The target is the carrier domain of malformin synthetase mlfA from Aspergillus vadensis.

Target sequence: TPASELERTLLELWAATLALDAETIHGDDSFFELGGDSVSAMKLVATARDKFKLSLSVPQMFRYPTIRQLAAEFGGPA

Starting minibinder sequence: SAQARSLAREAVDALLDIFRKQPGARRFALGNMIELYGFIVEEGFERFGREVEREVSEVLARIRGEYLREFLREAERIRQ

Predicted structure:
């Protein structure tokens, strides 16, 4: 439940930031292969913090560029 | 703003780290640094400040120079 809520939030962030239909985005799609770049990653992180209170960072976007990878890092042990 | 500057520094550090540690991703890191620099310049100095702009410019110049030298060495190898 918490993990699927996180993936849903990340999907919303991906879709809004990249101006893509959420239905076209898969959990294993890289943010950068979908047309993202460092500027859009910065914007996504800002939105995540402001709107969703999600403590996301820009390095995490580069290290874990897919929804599945990033959700696993937040949902796993510290 | 302070948040914008902090995010820009995060992005610069991440891209430099990719460039240094992931040889296969150097083109990706360089391209993204070029885009970041362009965005910072376009948005103006009030938002990002001259210090952040200068830092990004210096990192970009360094990694562009390293990438070019690597490209030239590869082109020479292929020519032989």
């Amino acid at each position: 439940t918490p993990a699927s809520e996180l993936e849903r939030t990340l999907l919303e962030l991906w879709a809004a930031t990249l101006a893509l239909d959420a239905e076209t985005i898969h959990g294993d799609d890289s943010f950068f292969e979908l047309g993202g770049d460092s500027v859009s990653a910065m914007k996504l992180v800002a939105t995540a913090r402001d709107k969703f209170k999600l403590s996301l960072s820009v390095p995490q976007m580069f290290r874990y560029p897919t929804i599945r990878q990033l959700a696993a890092e937040f949902g796993g042990p510290a | 703003s302070a948040q914008a500057r902090s995010l820009a520094r995060e992005a610069v550090d991440a891209l430099l780290d990719i460039f240094r540690k992931q040889p296969g991703a150097r083109r990706f890191a360089l391209g993204n640094m070029i885009e970041l620099y362009g965005f910072i310049v376009e948005e103006g100095f009030e938002r990002f400040g001259r210090e952040v702009e200068r830092e990004v410019s210096e990192v970009l110049a360094r990694i562009r120079g390293e990438y070019l030298r690597e490209f030239l060495r590869e082109a020479e190898r292929i020519r032989q």

All structures and binding changes described here are computational predictions, not experimental observations.

## Round 1: Gln3 and Ala8

Mutating Gln3 to Tyr and Ala8 to Met, both in the binder's first helix, is strongly disfavored by the calculation relative to the starting design, which serves as the reference. Originally, Gln3 only grazes target Ala46 and Asp50, and Ala8 grazes target Met42. The variant cannot be placed reliably on the target, so contacts cannot show which larger side chain is responsible. Neither is kept.

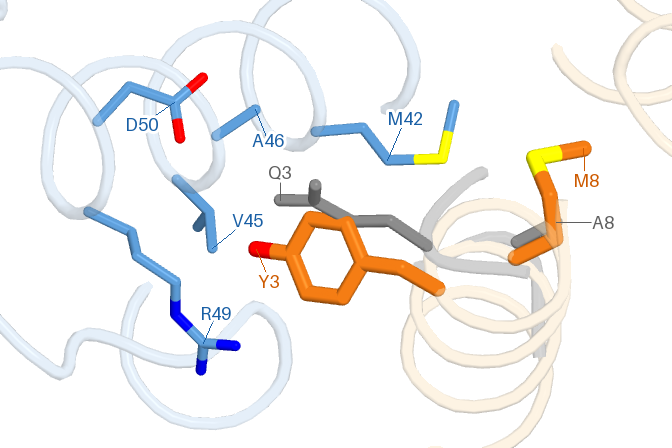
Binder Gln3 to Tyr and Ala8 to Met, with old side chains in gray, new ones in orange, and target Met42, Val45, Ala46, Arg49 and Asp50 in blue. These views use one predicted model apiece and draw its polar contacts as dashes; the text follows the consensus of the predictions, so the two can differ.

## Round 2: Phe28

Phe28 to Leu, in the binder's second helix, is predicted to destabilize the complex greatly. Phe28 rests against target Phe32 and Phe62, forming an aromatic cluster, whereas the variant has no dependable bound arrangement. Leucine is also hydrophobic, which suggests that the ring's size and flat shape matter. The reference is unchanged.

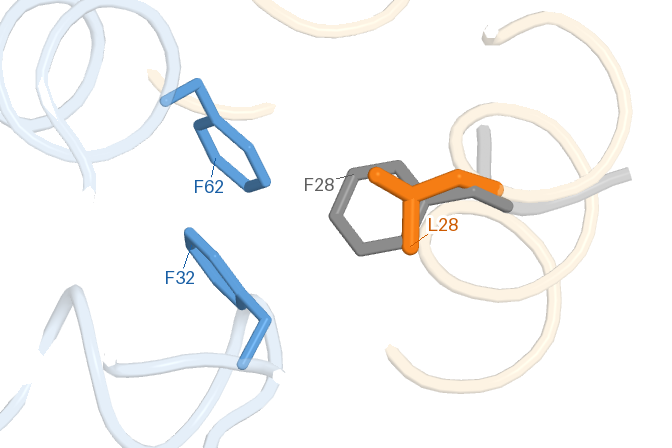
Binder Phe28 to Leu, with target Phe32 and Phe62.

## Round 3: Glu35 and Phe45

Glu35 to Lys in the binder's second helix, together with Phe45 to Leu in a loop, is strongly favored by the calculation. Glu35 holds a negative charge close to the similarly charged target Asp37, while Lys35 packs against that aspartate. Binder position 45 makes no lasting target contact with either side chain. Relief of charge repulsion is a plausible explanation, although the pairing prevents crediting either mutation alone. Both enter the new reference.

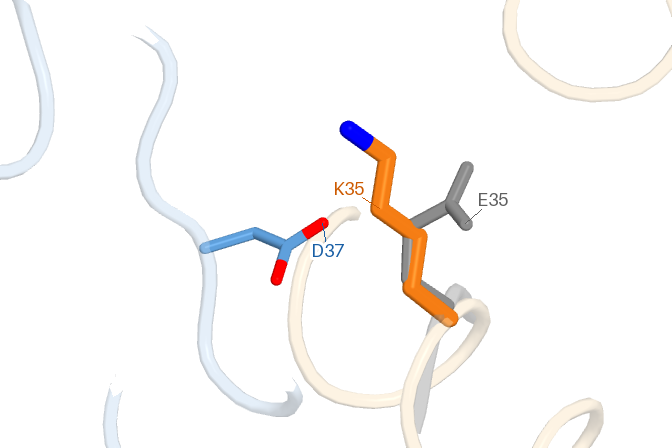
Binder Glu35 to Lys, beside target Asp37.

## Round 4: Gly49

In the binder's third helix, Gly49 to Ala is predicted to stabilize the complex. Neither residue touches the target consistently, and elsewhere binder Phe39 loses contact with target Lys43, as does binder Phe48 with target Met42. The contacts therefore do not explain the gain. Alanine generally supports a helix better than flexible glycine, so the benefit may come through the binder's own fold. Ala49 is carried forward.

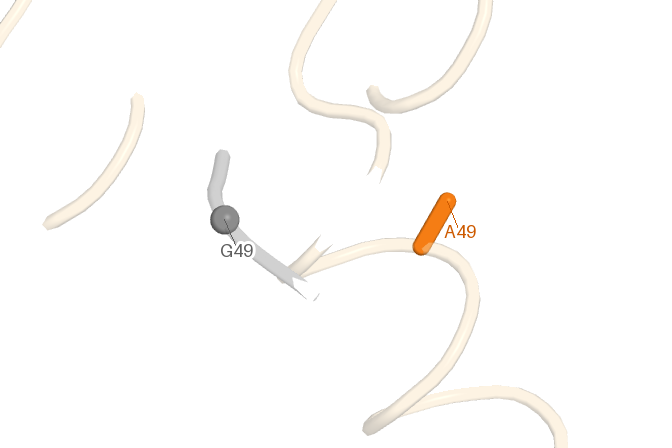
Binder Gly49 to Ala, with the old binder overlaid on the new pose and no target residue near enough to draw.

## Round 5: Leu15

Changing Leu15 to Ile in the binder's first helix leaves predicted stability about the same. Both isomers lie against target Phe62, though binder Asn32 loses its packing against target Asp37. This position seems to accept either branching pattern. The reference keeps leucine.

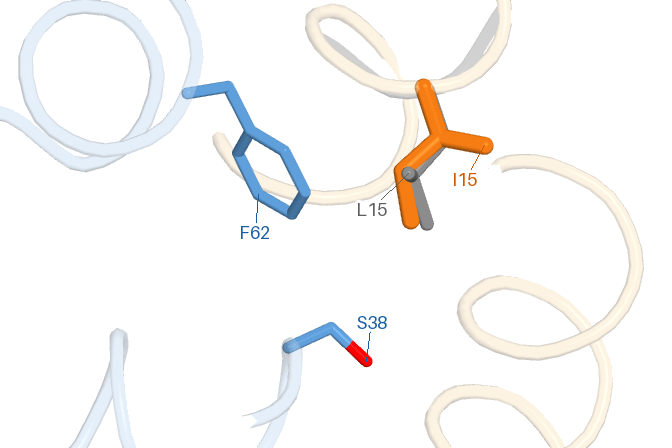
Binder Leu15 to Ile, with target Ser38 and Phe62.

## Round 6: Phe39

Phe39 to Val, in the binder's second helix, is disfavored by the calculation. In the current reference the ring spans target Val39 and Met42, but the shorter replacement reaches only the target's valine. Covering less of this hydrophobic surface probably accounts for the cost, and Phe39 stays.

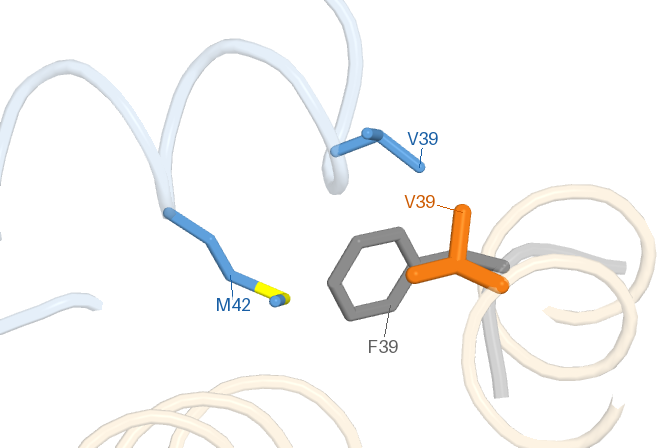
Binder Phe39 to Val, with the target's Val39 and Met42.

## Round 7: Phe28

With binder Phe28 mutated to Val, the complex is predicted to be greatly destabilized. Packing against target Phe32 and Phe62 disappears, and valine finds no persistent contact in its place. It appears too short to reach the aromatic pair from the second helix, and it is not retained.

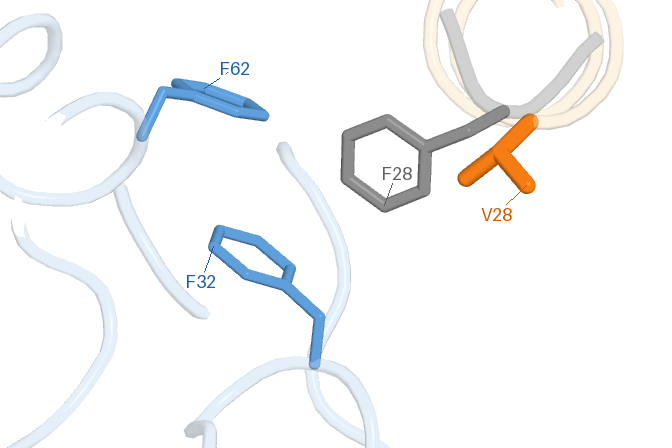
Binder Phe28 to Val, with target Phe32 and Phe62.

## Round 8: Ala11 and Phe28

Combining Ala11 to Tyr with Phe28 to Met in the binder is heavily disfavored by the calculation. In the reference, Ala11 on the first helix sits against target Met42, and Phe28 meets target Phe32 and Phe62. The variant's placement is too uncertain to yield contacts. Tyrosine may crowd a closely fitting site, methionine may be a poor substitute for a ring, or both. Neither mutation is carried forward.

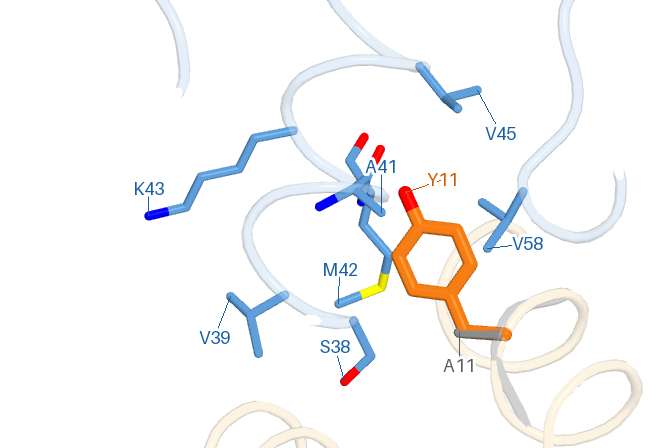
Binder Ala11 to Tyr, with the variant overlaid on the earlier design's pose, among target residues including Ser38, Met42, Val45 and Val58.

## Round 9: Gly38

Gly38 to Ala, in the binder's second helix, is essentially neutral in the calculation. Neither residue keeps contact with the target. The same substitution is favored at binder position 49, so the value of replacing a helical glycine seems to depend on its surroundings. Gly38 remains.

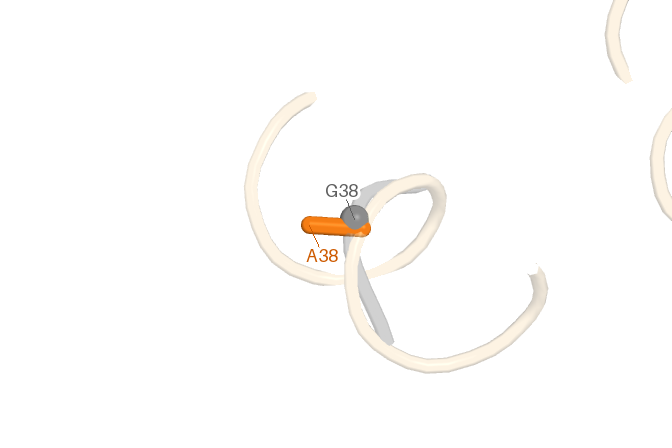
Binder Gly38 to Ala, with no target residue close enough to show.

## Round 10: Phe28 and Phe39

Together, binder Phe28 to Trp and Phe39 to Ile are predicted to destabilize the complex severely. Tryptophan still packs against target Phe32 and Phe62. Isoleucine keeps target Val39 but loses Met42, as valine does in round 6, and binder Asn32 no longer packs against target Asp37. The penalty cannot be divided between the mutations, but preserving aromatic contact at position 28 is not enough to rescue this pair. The reference stands.

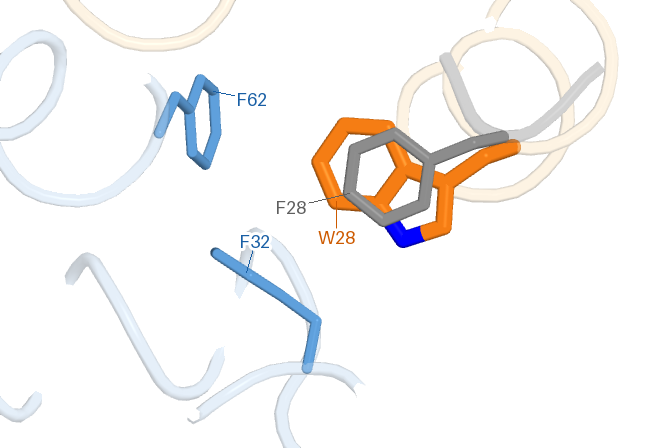
Binder Phe28 to Trp, with target Phe32 and Phe62.

## Round 11: Leu36

Shortening Leu36 to Ala in the binder's second helix is favored by the calculation. Leucine packs against target Met42; alanine gives that up, and its backbone forms a hydrogen bond with target Ser38. A smaller side chain may let the helix settle into a better position for that bond, while binder Leu7, Ala11 and Phe39 still cover the methionine. This variant becomes the reference.

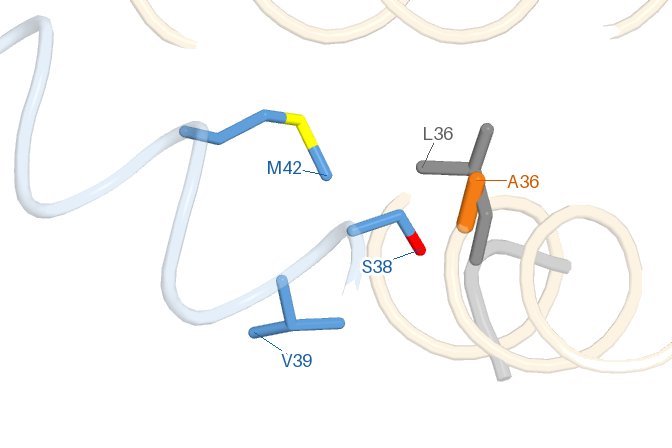
Binder Leu36 to Ala, with target Ser38, Val39 and Met42.

## Round 12: Phe28

Binder Phe28 to Leu, now made in the updated reference, is predicted to destabilize the complex. Leucine fails to maintain the ring's contacts with target Phe32 and Phe62. The penalty is clear but milder than in round 2, perhaps because the rest of the interface now compensates better. Phenylalanine is retained.

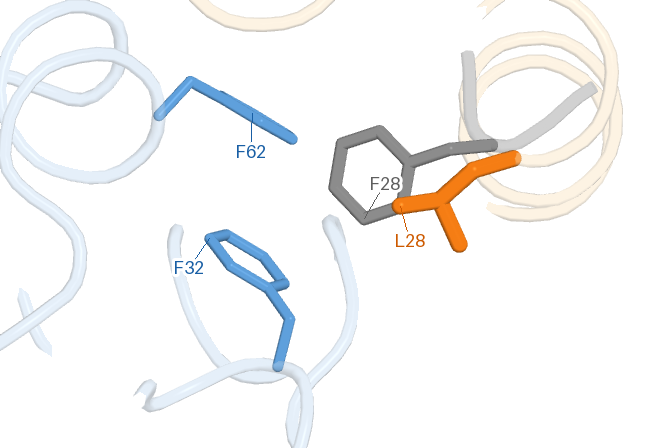
Binder Phe28 to Leu, shown with Phe32 and Phe62 of the target.

## Round 13: Gln3

Near the start of the binder's first helix, Gln3 to Arg makes little difference to predicted stability. A hydrogen bond with target Asp50 becomes a salt bridge. Charge pairing need not bring a net gain, since it can be offset by the cost of shedding water and restraining a long side chain. The reference keeps Gln3.

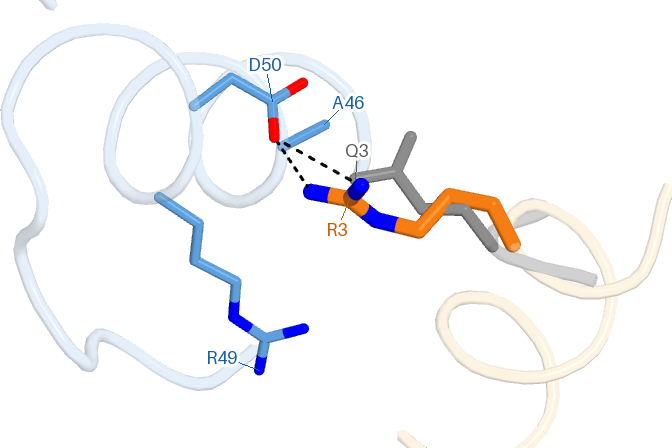
Binder Gln3 to Arg, with target Ala46, Arg49 and Asp50.

## Round 14: Leu7

Leu7 to Lys, in the binder's first helix, is strongly disfavored by the calculation. Leucine lies against target Met42 and Val45. Lysine keeps only the methionine contact and brings a positive charge near target Arg49. The disturbance extends along the helix: binder Gln3 loses its hydrogen bond to target Asp50, and binder Glu10 loses its salt bridge to target Arg49 and its hydrogen bond to the backbone of target Val58. Repulsion and poorer hydrophobic packing probably both contribute. The mutation is dropped.

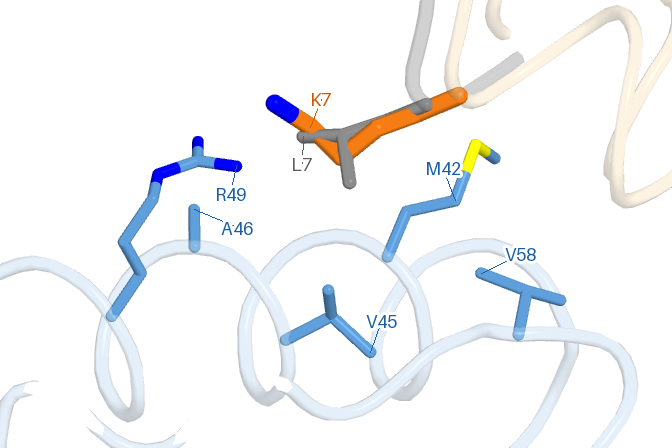
Binder Leu7 to Lys, with target Met42, Val45, Ala46, Arg49 and Val58.

## Round 15: Leu7

For binder Leu7 to Ala, the prediction is a large destabilization. Alanine touches target Met42 but misses Val45. Binder Gln3 trades its hydrogen bond with target Asp50 for packing against target Ala46 and Arg49, while binder Glu10 and Ile18 lose target Pro59 and Phe62, respectively. Because alanine adds no charge, this suggests that leucine's hydrophobic bulk itself helps seat the first helix. Leu7 stays.

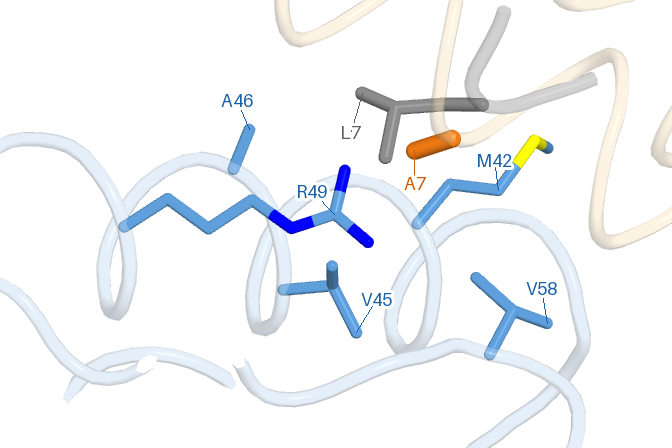
Binder Leu7 to Ala, with target Met42, Val45, Ala46, Arg49 and Val58.

## Round 16: Gln3 and Asn32

Pairing Gln3 to Lys with Asn32 to Phe in the binder is disfavored by the calculation. Lys3 replaces the hydrogen bond to target Asp50 with a salt bridge. On the second helix, Asn32 packs against target Ser38 and Phe62, hydrogen bonds to the serine's backbone, and also bonds to that serine through its own backbone. Phenylalanine adds packing against the target's Phe32 and Asp37 but loses the bond to the serine's backbone.

Since a similar salt bridge is neutral in round 13, the missing polar contact is a reasonable suspect, though neither mutation is tested alone. The reference is unchanged.

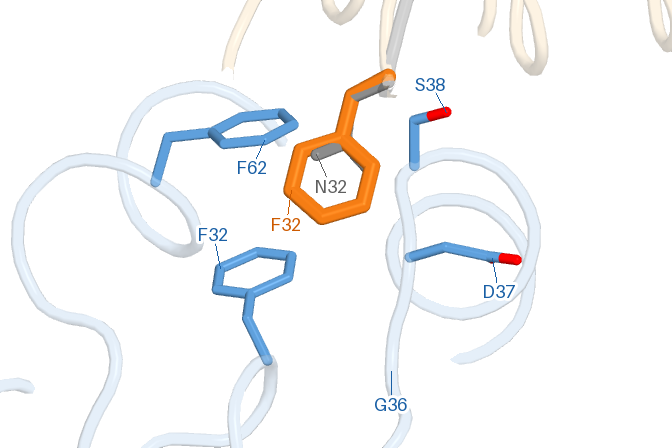
Binder Asn32 to Phe, with the target's Phe32, Gly36, Asp37, Ser38 and Phe62.

## Round 17: Glu10 and Lys35

Binder Glu10 to Trp and Lys35 to His are jointly predicted to destabilize the complex greatly. In the reference, Glu10 on the first helix forms a salt bridge with target Arg49, hydrogen bonds to the backbone of target Val58, and packs against that valine and Pro59. Lys35 by now forms a salt bridge with target Asp37 as well as packing against it. No reliable binding geometry emerges for the variant. Tryptophan is uncharged and histidine mostly so at neutral pH, so lost charge pairing at either site could be responsible. Neither is adopted.

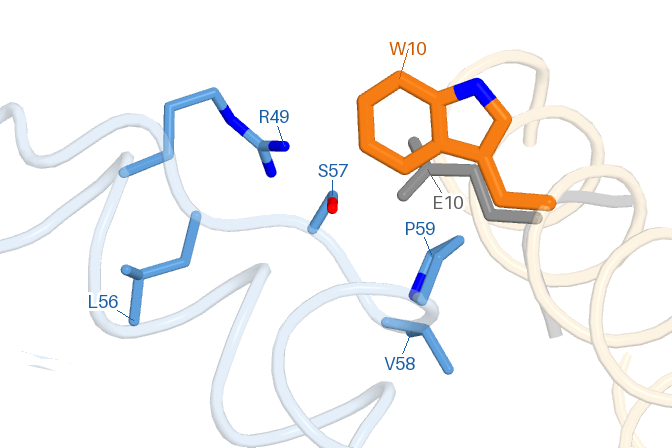
Binder Glu10 to Trp, with target Arg49, Leu56, Ser57, Val58 and Pro59.

## Round 18: Glu10 and Asn32

When binder Glu10 to Tyr accompanies Asn32 to Gln, the calculation strongly disfavors the result. Tyrosine merely brushes target Pro59, giving up glutamate's interactions with target Arg49 and Val58, and binder Gln3 loses its bond to target Asp50. Gln32 preserves the hydrogen bonding with target Ser38 and the contact with Phe62, while its other packing shifts from the serine to target Phe32 and Asp37. The contacts point toward position 10, but its effect is not isolated. Both mutations are set aside.

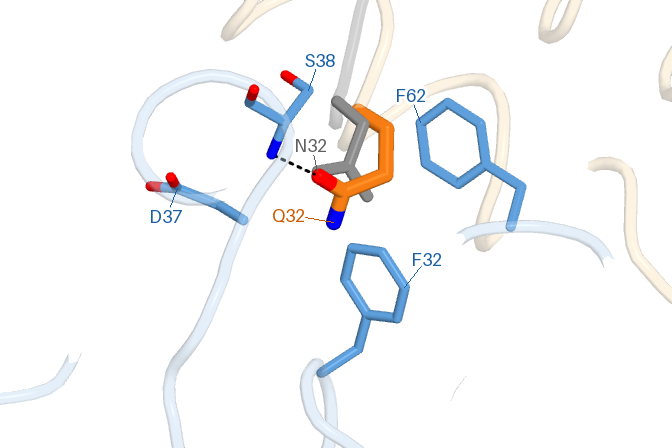
Binder Asn32 to Gln, with target Phe32, Asp37, Ser38 and Phe62.

## What the target wants from a binder

The best design in the series is the reference from round 11, which carries Glu35 to Lys, Leu36 to Ala, Phe45 to Leu and Gly49 to Ala. The calculation strongly favors it over the start and models its interface with confidence.

Final sequence: SAQARSLAREAVDALLDIFRKQPGARRFALGNMIKAYGFIVEEGLERFAREVEREVSEVLARIRGEYLREFLREAERIRQ

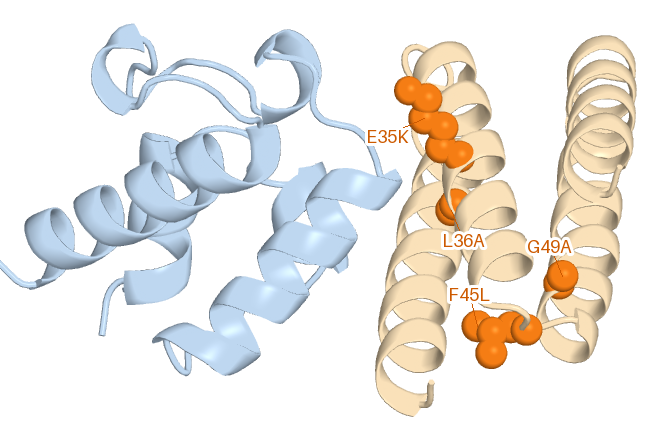
The whole final complex, with the target in pale blue, the binder in pale orange, and side chains that differ from the start as orange spheres.

The predictions favor well-fitted hydrophobic side chains across the target's nonpolar surface. Binder Leu7 covers target Met42 and Val45, Ala11 sits against the same methionine, and Phe39 spans it and target Val39. Binder Phe28 meets target Phe32 and Phe62, and no variant replacing it fares as well. Nearby, binder Ala14 rests on target Pro59, while Ile18 and either leucine or isoleucine at position 15 contact target Phe62.

Around this packing, the favored designs supply complementary polar groups: acidic Glu10 for target Arg49 and the Val58 backbone, basic Lys35 for target Asp37, and Asn32 for hydrogen bonding with target Ser38. At binder position 3, glutamine and arginine serve about equally opposite target Asp50. Alanine is preferred to leucine at binder position 36, where the backbone meets target Ser38, and to glycine at position 49, away from the interface.

The predictions argue against shrinking binder Leu7, Phe28 or Phe39, and against placing like charges beside target Arg49 or, probably, Asp37. With less certainty, because the evidence comes from paired mutations, they also discourage bulky aromatic replacements for binder Glu10, Ala11 and Asn32.